Designing a helical binder for glycine cleavage system H protein

This site on glycine cleavage system H protein poses a mixed chemical problem. Acidic and basic side chains surround a few nonpolar ones on strands and loops, so a binder must cover greasy surface while accommodating the charges beside it. All structures and outcomes here are computational predictions from a structural model, plausible but not measured or verified by experiment.

Target sequence: MPSELYVSREVKVFLGGKTAPSELLDYLYPRLAEIDKEAAEQMQGEFSGCVFSIADLSAQAFANVYGWILEAAEKSEWIKPYKADLKTALEADPRFKPV

Starting binder: MKKLRKKIKKLFKKFIKKVKKIIKENGLEDDEDFKEFLGLVYAYAKKVLKKAAKAKSDKKLEKLQKRVIEFQAILLDFLNSMIEDYKEEKKKNQ

Folding the sequences together gives this model.
Amino acid sequence: MPSELYVSREVKVFLGGKTAPSELLDYLYPRLAEIDKEAAEQMQGEFSGCVFSIADLSAQAFANVYGWILEAAEKSEWIKPYKADLKTALEADPRFKPV
Amino acid sequence: MKKLRKKIKKLFKKFIKKVKKIIKENGLEDDEDFKEFLGLVYAYAKKVLKKAAKAKSDKKLEKLQKRVIEFQAILLDFLNSMIEDYKEEKKKNQ
């Protein structure tokens, strides 16, 4: 069964099998919980092993999650193959601020 | 709060019916990936209903309801993508 990260309702990124999204959640949850516990709990509660979403993140939370996703993609051989697609999808999002 | 908890429960009852109907209409109820997807929908519903039972304000329940509606839309998009992938895979095998 394929795995997808939904950046928004219309924009999703394929993550292969279940290992990449599990490792990504494990990286994101503790970091997001320090700045927005409600958003972290929401993301974890919606996680189904192969589908989860960051569509509901505030612009501030999104800015942090952007950096953490790219860090995780450099650190994990399971996420790394999807780094370019993740970067493209995240940088296209209206919440992304390139400055 | 009792009315909002009932609304959330009804949202999942209707959503599960819709998912089952879509799977059946495509002849996929015996497919292992679609069985697994339906299992994920039940697991999500269980988590949300547990959270709804613990919520202590209407504001928290209203937020939860809104997020359920949004994530159900995401789950439907995911289901439709799975169906399209299945159909495309079948075309390649003809």

The 94-residue binder meets the target with its second and third helices. Each mutant carries swaps in the binder and is compared with the parent sequence, meaning the best design so far.

1. R67E and F71K alter helix 3, where R67 hydrogen-bonds to target Q42 and F71 rests on target E46, V51 and S53. The mutant is far inferior by the score, and the model cannot place it reliably. Putting charge against V51, or an acid near the target's acids, could each be costly.

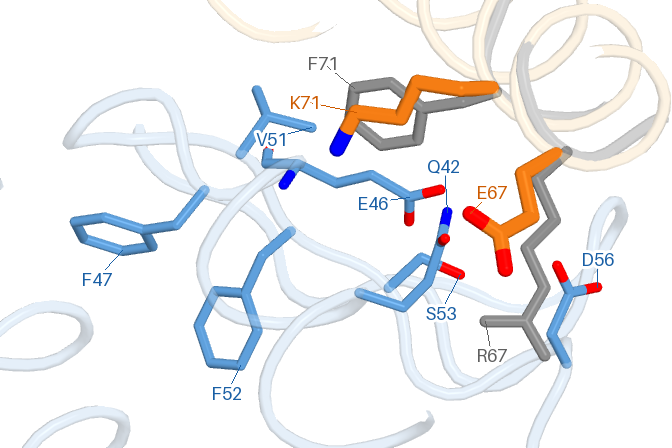
R67E and F71K overlaid on the parent's pose near target Q42, E46 and V51, with old side chains gray, new ones orange and target residues blue. Dashes in these pictures mark polar contacts in a single prediction; the discussion ignores those that don't recur across predictions.

2. E36Q neutralizes the salt-bridge partner of target K18, and R67W replaces the arginine touching target Q42. The calculation strongly disfavors the pair. No dependable pose emerges, so a lost ion pair and a bulky indole are both possible causes.

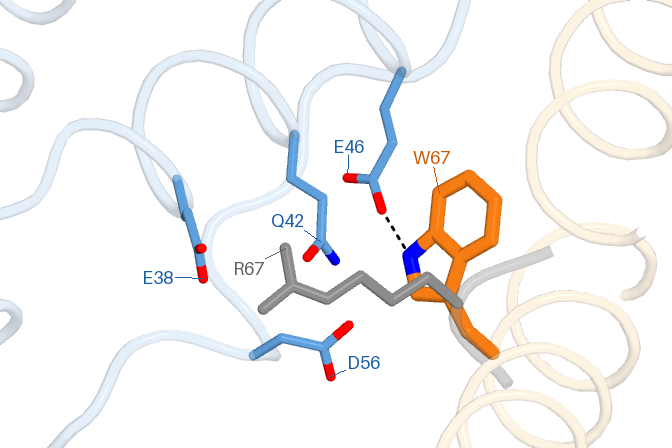
R67W near target E38, Q42, E46 and D56.

3. L40D replaces a helix 2 leucine lying against target M1 and S48, while K51R changes a lysine with no lasting target contact. This mutant is predicted to improve binding and becomes the parent sequence. D40 forms a salt bridge with target K18 and a backbone hydrogen bond to S48, whereas R51 only grazes target E41. The new polar contacts plausibly help, though neither swap is tested alone.

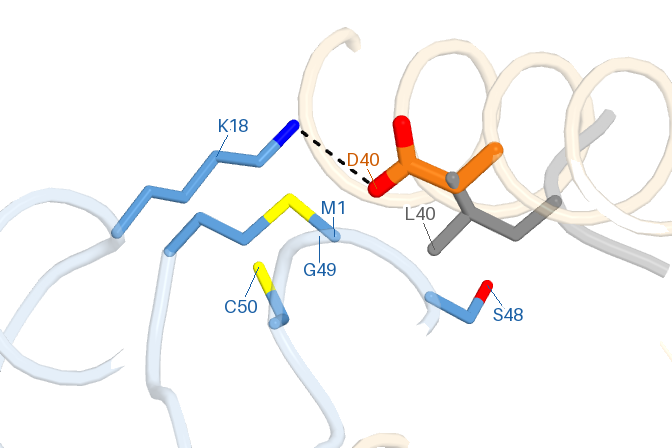
L40D beside target M1, K18 and S48.

4. D40F exchanges that partner of target K18 and S48 for a ring, and F71A trims the ring covering target E46, F47, S48, V51 and S53. A much weaker binder is expected. Its placement is uncertain, but alanine could hardly cover so broad a patch, and phenylalanine cannot form a salt bridge.

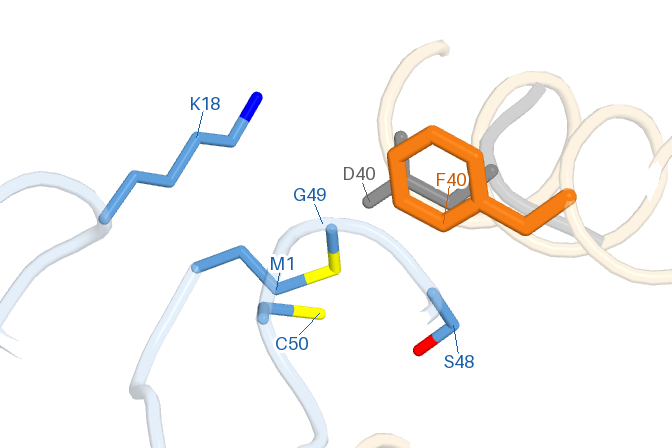
D40F beside target K18, S48 and G49.

5. Y44F removes the hydroxyl from a tyrosine that skims target G45, F47 and S48, and M82V shortens a side chain touching target M1. The swaps are predicted to destabilize the complex greatly, leaving no trustworthy pose. Valine is short and a poor helix former, but the old contacts do not explain so large a loss.

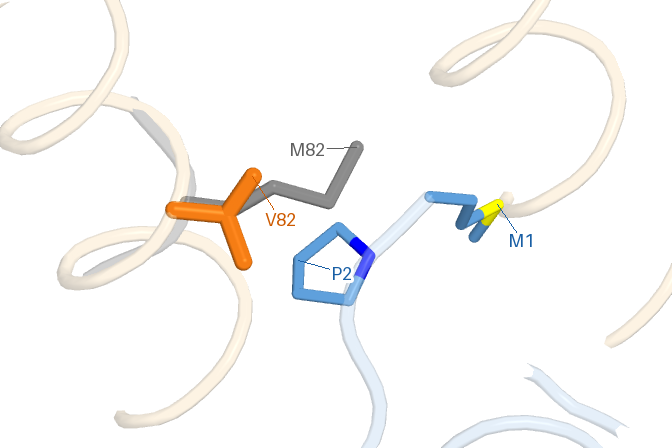
M82V overlaid on the parent's pose beside target M1 and P2.

6. R67M replaces the arginine lying against target Q42 and D56. D77F replaces an aspartate that hydrogen-bonds to target Y6 and pairs with K12. By the score, the result is markedly inferior. The binding mode is unresolved, though both swaps put nonpolar groups among polar neighbors, which probably suits this surface poorly.

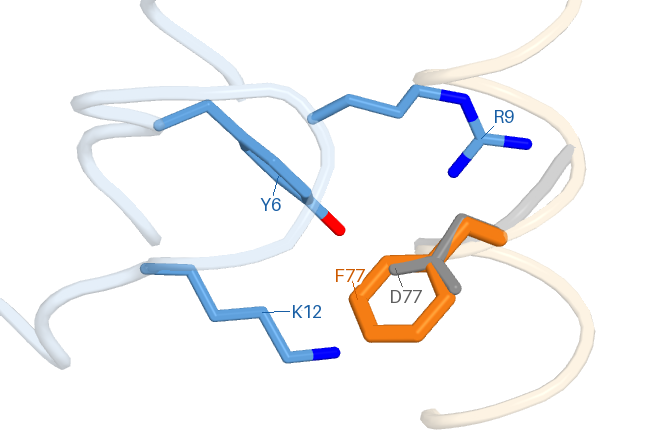
D77F overlaid on the parent's pose near target Y6, R9 and K12.

7. K47L removes an amine that hydrogen-bonds to the backbone of target Q44 and F47, and F71R puts arginine in place of the ring over target V51. Binding is predicted to be severely impaired, and the model settles on no clear arrangement. Every replacement of F71 so far accompanies a large loss, suggesting that its flat, uncharged face matters.

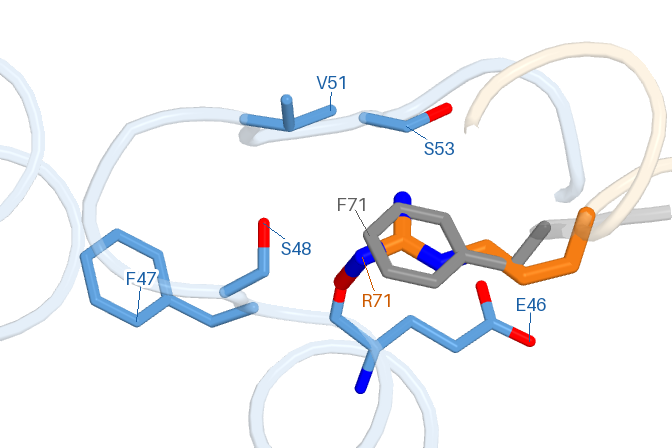
F71R near target E46, F47, S48, V51 and S53.

8. L75F enlarges a residue touching target V51, and M82Q makes the contact with target M1 polar. The calculation disfavors this mutant heavily. F75 still reaches V51, but Q82 has no stable partner. Binder E36 also loses its packing against target M1 and K18, and F71 slips off S48. Poorer coverage of M1 is one likely cause, and crowding by the new ring is another.

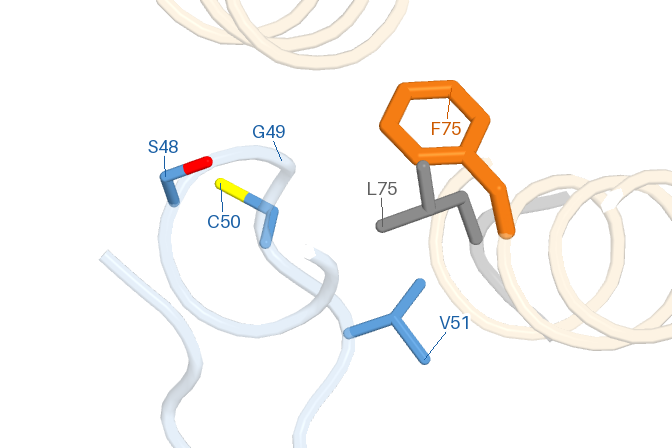
L75F near target S48, G49, C50 and V51.

9. V41E charges a position that just brushes target S48, while K47F removes the lysine bonded to the backbone of target Q44 and F47. This is expected to be a far weaker binder. Without a credible pose, the cause is unclear, although partly burying a glutamate would be expensive.

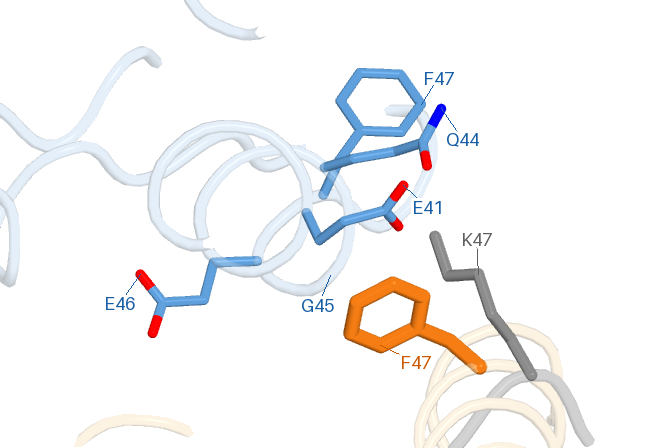
K47F overlaid on the parent's pose near target Q44, G45 and F47.

10. E70N neutralizes an acid sitting close to target D56, and M82L changes the residue against target M1. The pair is predicted to stabilize the complex, and both swaps carry forward. N70 hydrogen-bonds to D56, and L82 covers both M1 and P2. Binder R67 gains a bond to the D56 backbone, while D77 leaves target Y6 and K12 for a salt bridge with R9. Relieved repulsion and broader nonpolar packing may both contribute.

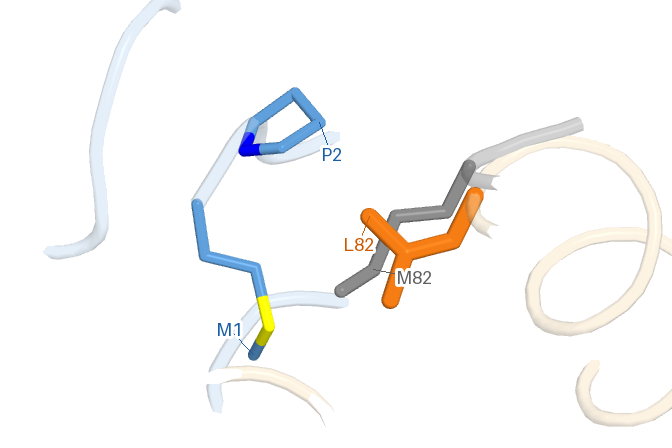
M82L beside target M1 and P2.

11. E36Q and F37A change neighbors that both touch target M1, with E36 also paired to target K18. The mutant is strongly disfavored by the calculation. Neither new residue holds a target contact, binder R67 loses its bond to the D56 backbone, and D77 returns from R9 to Y6 and K12. Releasing this end of helix 2 seems to shift the wider interface.

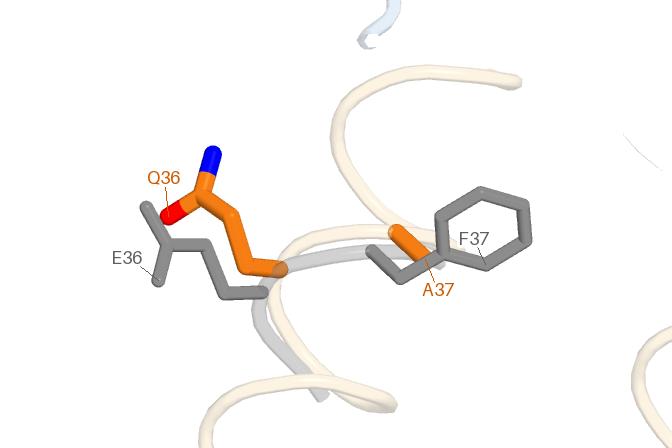
E36Q and F37A, with the old binder overlaid on the new pose and no target residue near enough to draw.

12. F12L changes a helix 1 residue with no regular target contact, and F78H changes the ring resting on target E4, Y6 and V51. This mutant is superior by the score and takes over as the parent sequence. H78 keeps that packing and adds hydrogen bonds to target Y6 and the P2 backbone, while L12 stays out of the interface. A ring that can also hydrogen-bond is the likelier explanation, though L12 could act through the fold.

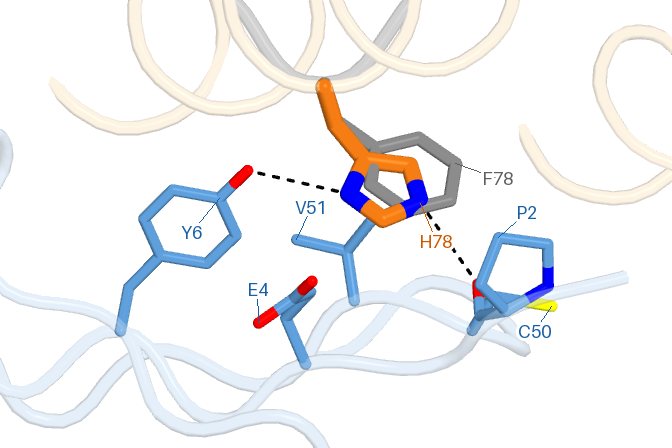
F78H among target P2, E4, Y6 and V51.

13. D40V replaces the aspartate engaging target K18, S48 and G49, and L75I reshapes the contact with target V51. The model predicts a large impairment of binding. V40 retains only packing on S48, I75 leaves V51 and scarcely reaches S48, and binder R67 loses its salt bridge to E46 and its hold on D56. Two beta-branched side chains may fit these helices poorly.

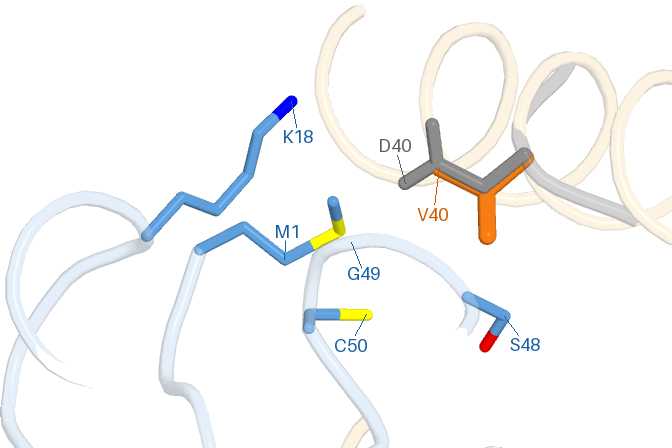
D40V near target K18, S48 and G49.

14. K47L removes the hydrogen bond to the target's F47 backbone, and R67N shortens the arginine spanning target Q42, E46 and D56. The score is essentially unchanged, so the parent sequence stays. L47 lies against target Q44, and N67 touches Q42 while hydrogen-bonding to D56. Neither positive charge appears essential here, which points to F71R as the main problem in mutant 7.

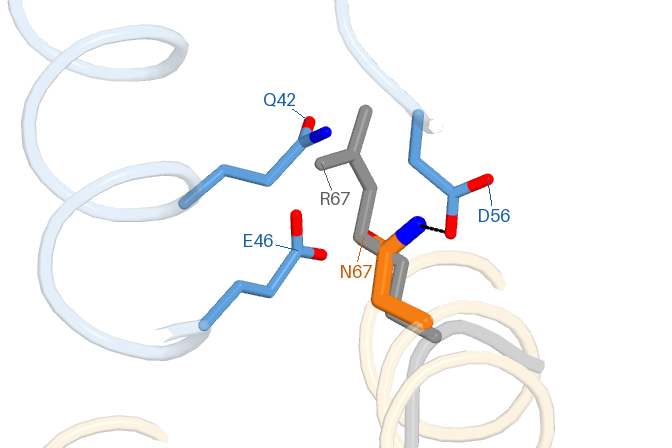
R67N near target Q42, E46 and D56.

15. D40L restores leucine in place of the salt-bridge partner of target K18, and V41S changes a residue in slight contact with target S48. Predicted binding is about level, and the swaps are not kept. L40 preserves the backbone hydrogen bond to S48 and the packing on G49, while S41 remains peripheral. The salt bridge thus looks dispensable in this setting, which cautions against crediting it alone for mutant 3.

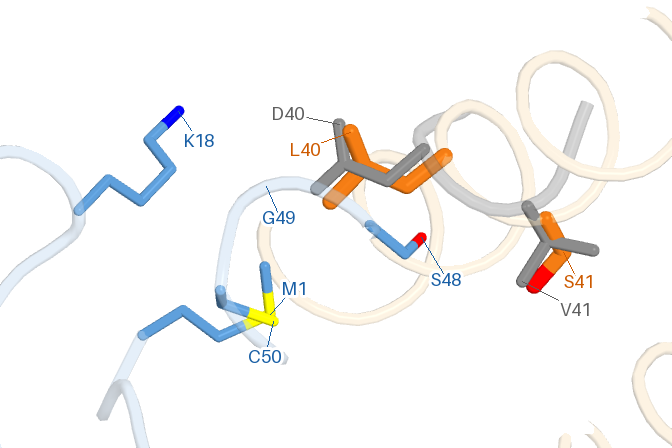
D40L and V41S near target K18, S48 and G49.

16. E36S and D40K replace both acids paired with target K18. The complex is predicted to be sharply destabilized. S36 loses touch with the target, and K40 lies along target S48, G49 and C50. Binder H78 also loses its bond to the P2 backbone, and R67 its salt bridge to E46. K18 now has a lysine nearby and neither acidic partner, probably an unfavorable combination.

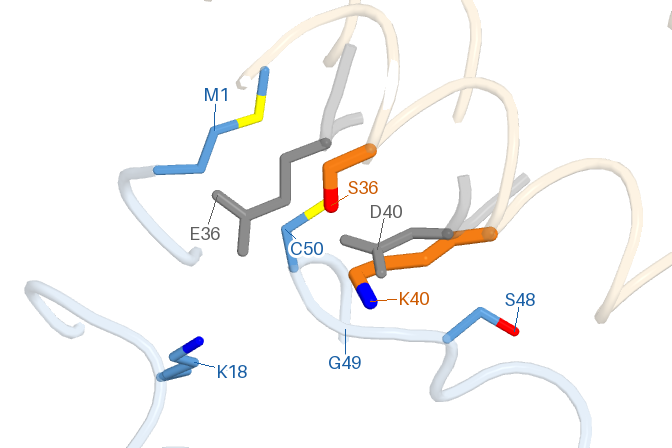
E36S and D40K near target M1, K18 and S48.

17. Y44F changes the tyrosine at the edge of the target's G45 to S48 stretch, and H78L replaces the ring bonded to target P2 and Y6. Much weaker binding is expected, with no well-defined pose. Leucine offers neither a flat face nor side-chain hydrogen bonds, but Y44F was also in mutant 5 and may share the blame.

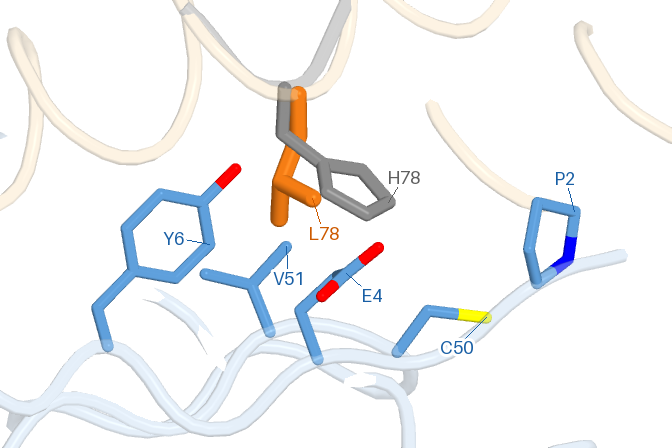
H78L overlaid on the parent's pose near target P2, E4, Y6 and V51.

18. N70H replaces the amide bonded to target D56, and H78I replaces the histidine against target P2, E4, Y6 and V51. The mutant is inferior by a wide margin in the score and cannot be positioned with certainty. Losing the ring at binder position 78 is a plausible cause, although the larger H70 may also fit badly.

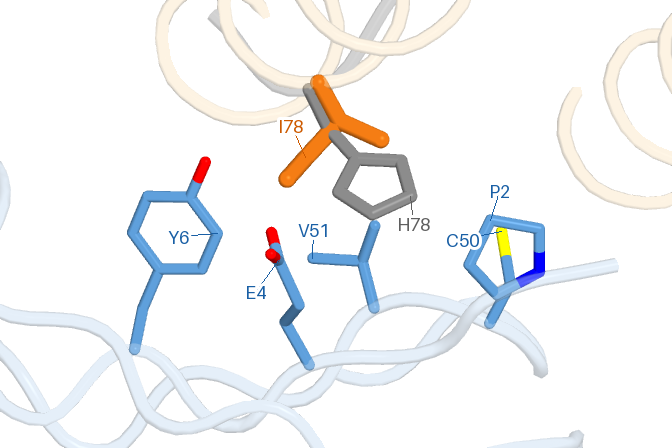
H78I near target P2, E4, Y6 and V51.

The best design is mutant 12, which carries F12L, L40D, K51R, E70N, F78H and M82L. It is far superior to the start by the score, and its interface is modelled with confidence.

Final sequence: MKKLRKKIKKLLKKFIKKVKKIIKENGLEDDEDFKEFLGDVYAYAKKVLKRAAKAKSDKKLEKLQKRVINFQAILLDHLNSLIEDYKEEKKKNQ

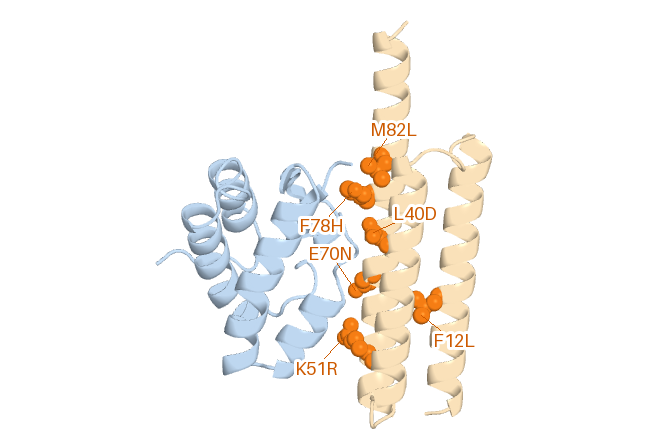
The final complex, with the target pale blue, the binder pale orange and side chains that differ from the start as orange spheres.

Since every mutant pairs two swaps, these preferences are inferences. The predictions favor a nonpolar center, with binder F71 and L75 over target V51 and I74 against target Y6. They favor a ring at binder position 78, preferably histidine, which can bond to target Y6 and the P2 backbone. Target M1 is best covered by nonpolar side chains such as binder F37 and L82.

Around that center, the favored arrangement has binder E36 facing target K18, D77 near R9 or K12, and neutral N70 beside D56. There is some latitude: binder position 40 accepts aspartate or leucine, position 47 lysine or leucine, and position 67 arginine or asparagine. The calculations argue against charging or shrinking binder F71, putting an aliphatic residue at 78, placing beta-branched residues at 40, 75 or 82, and leaving target K18 without an acidic partner.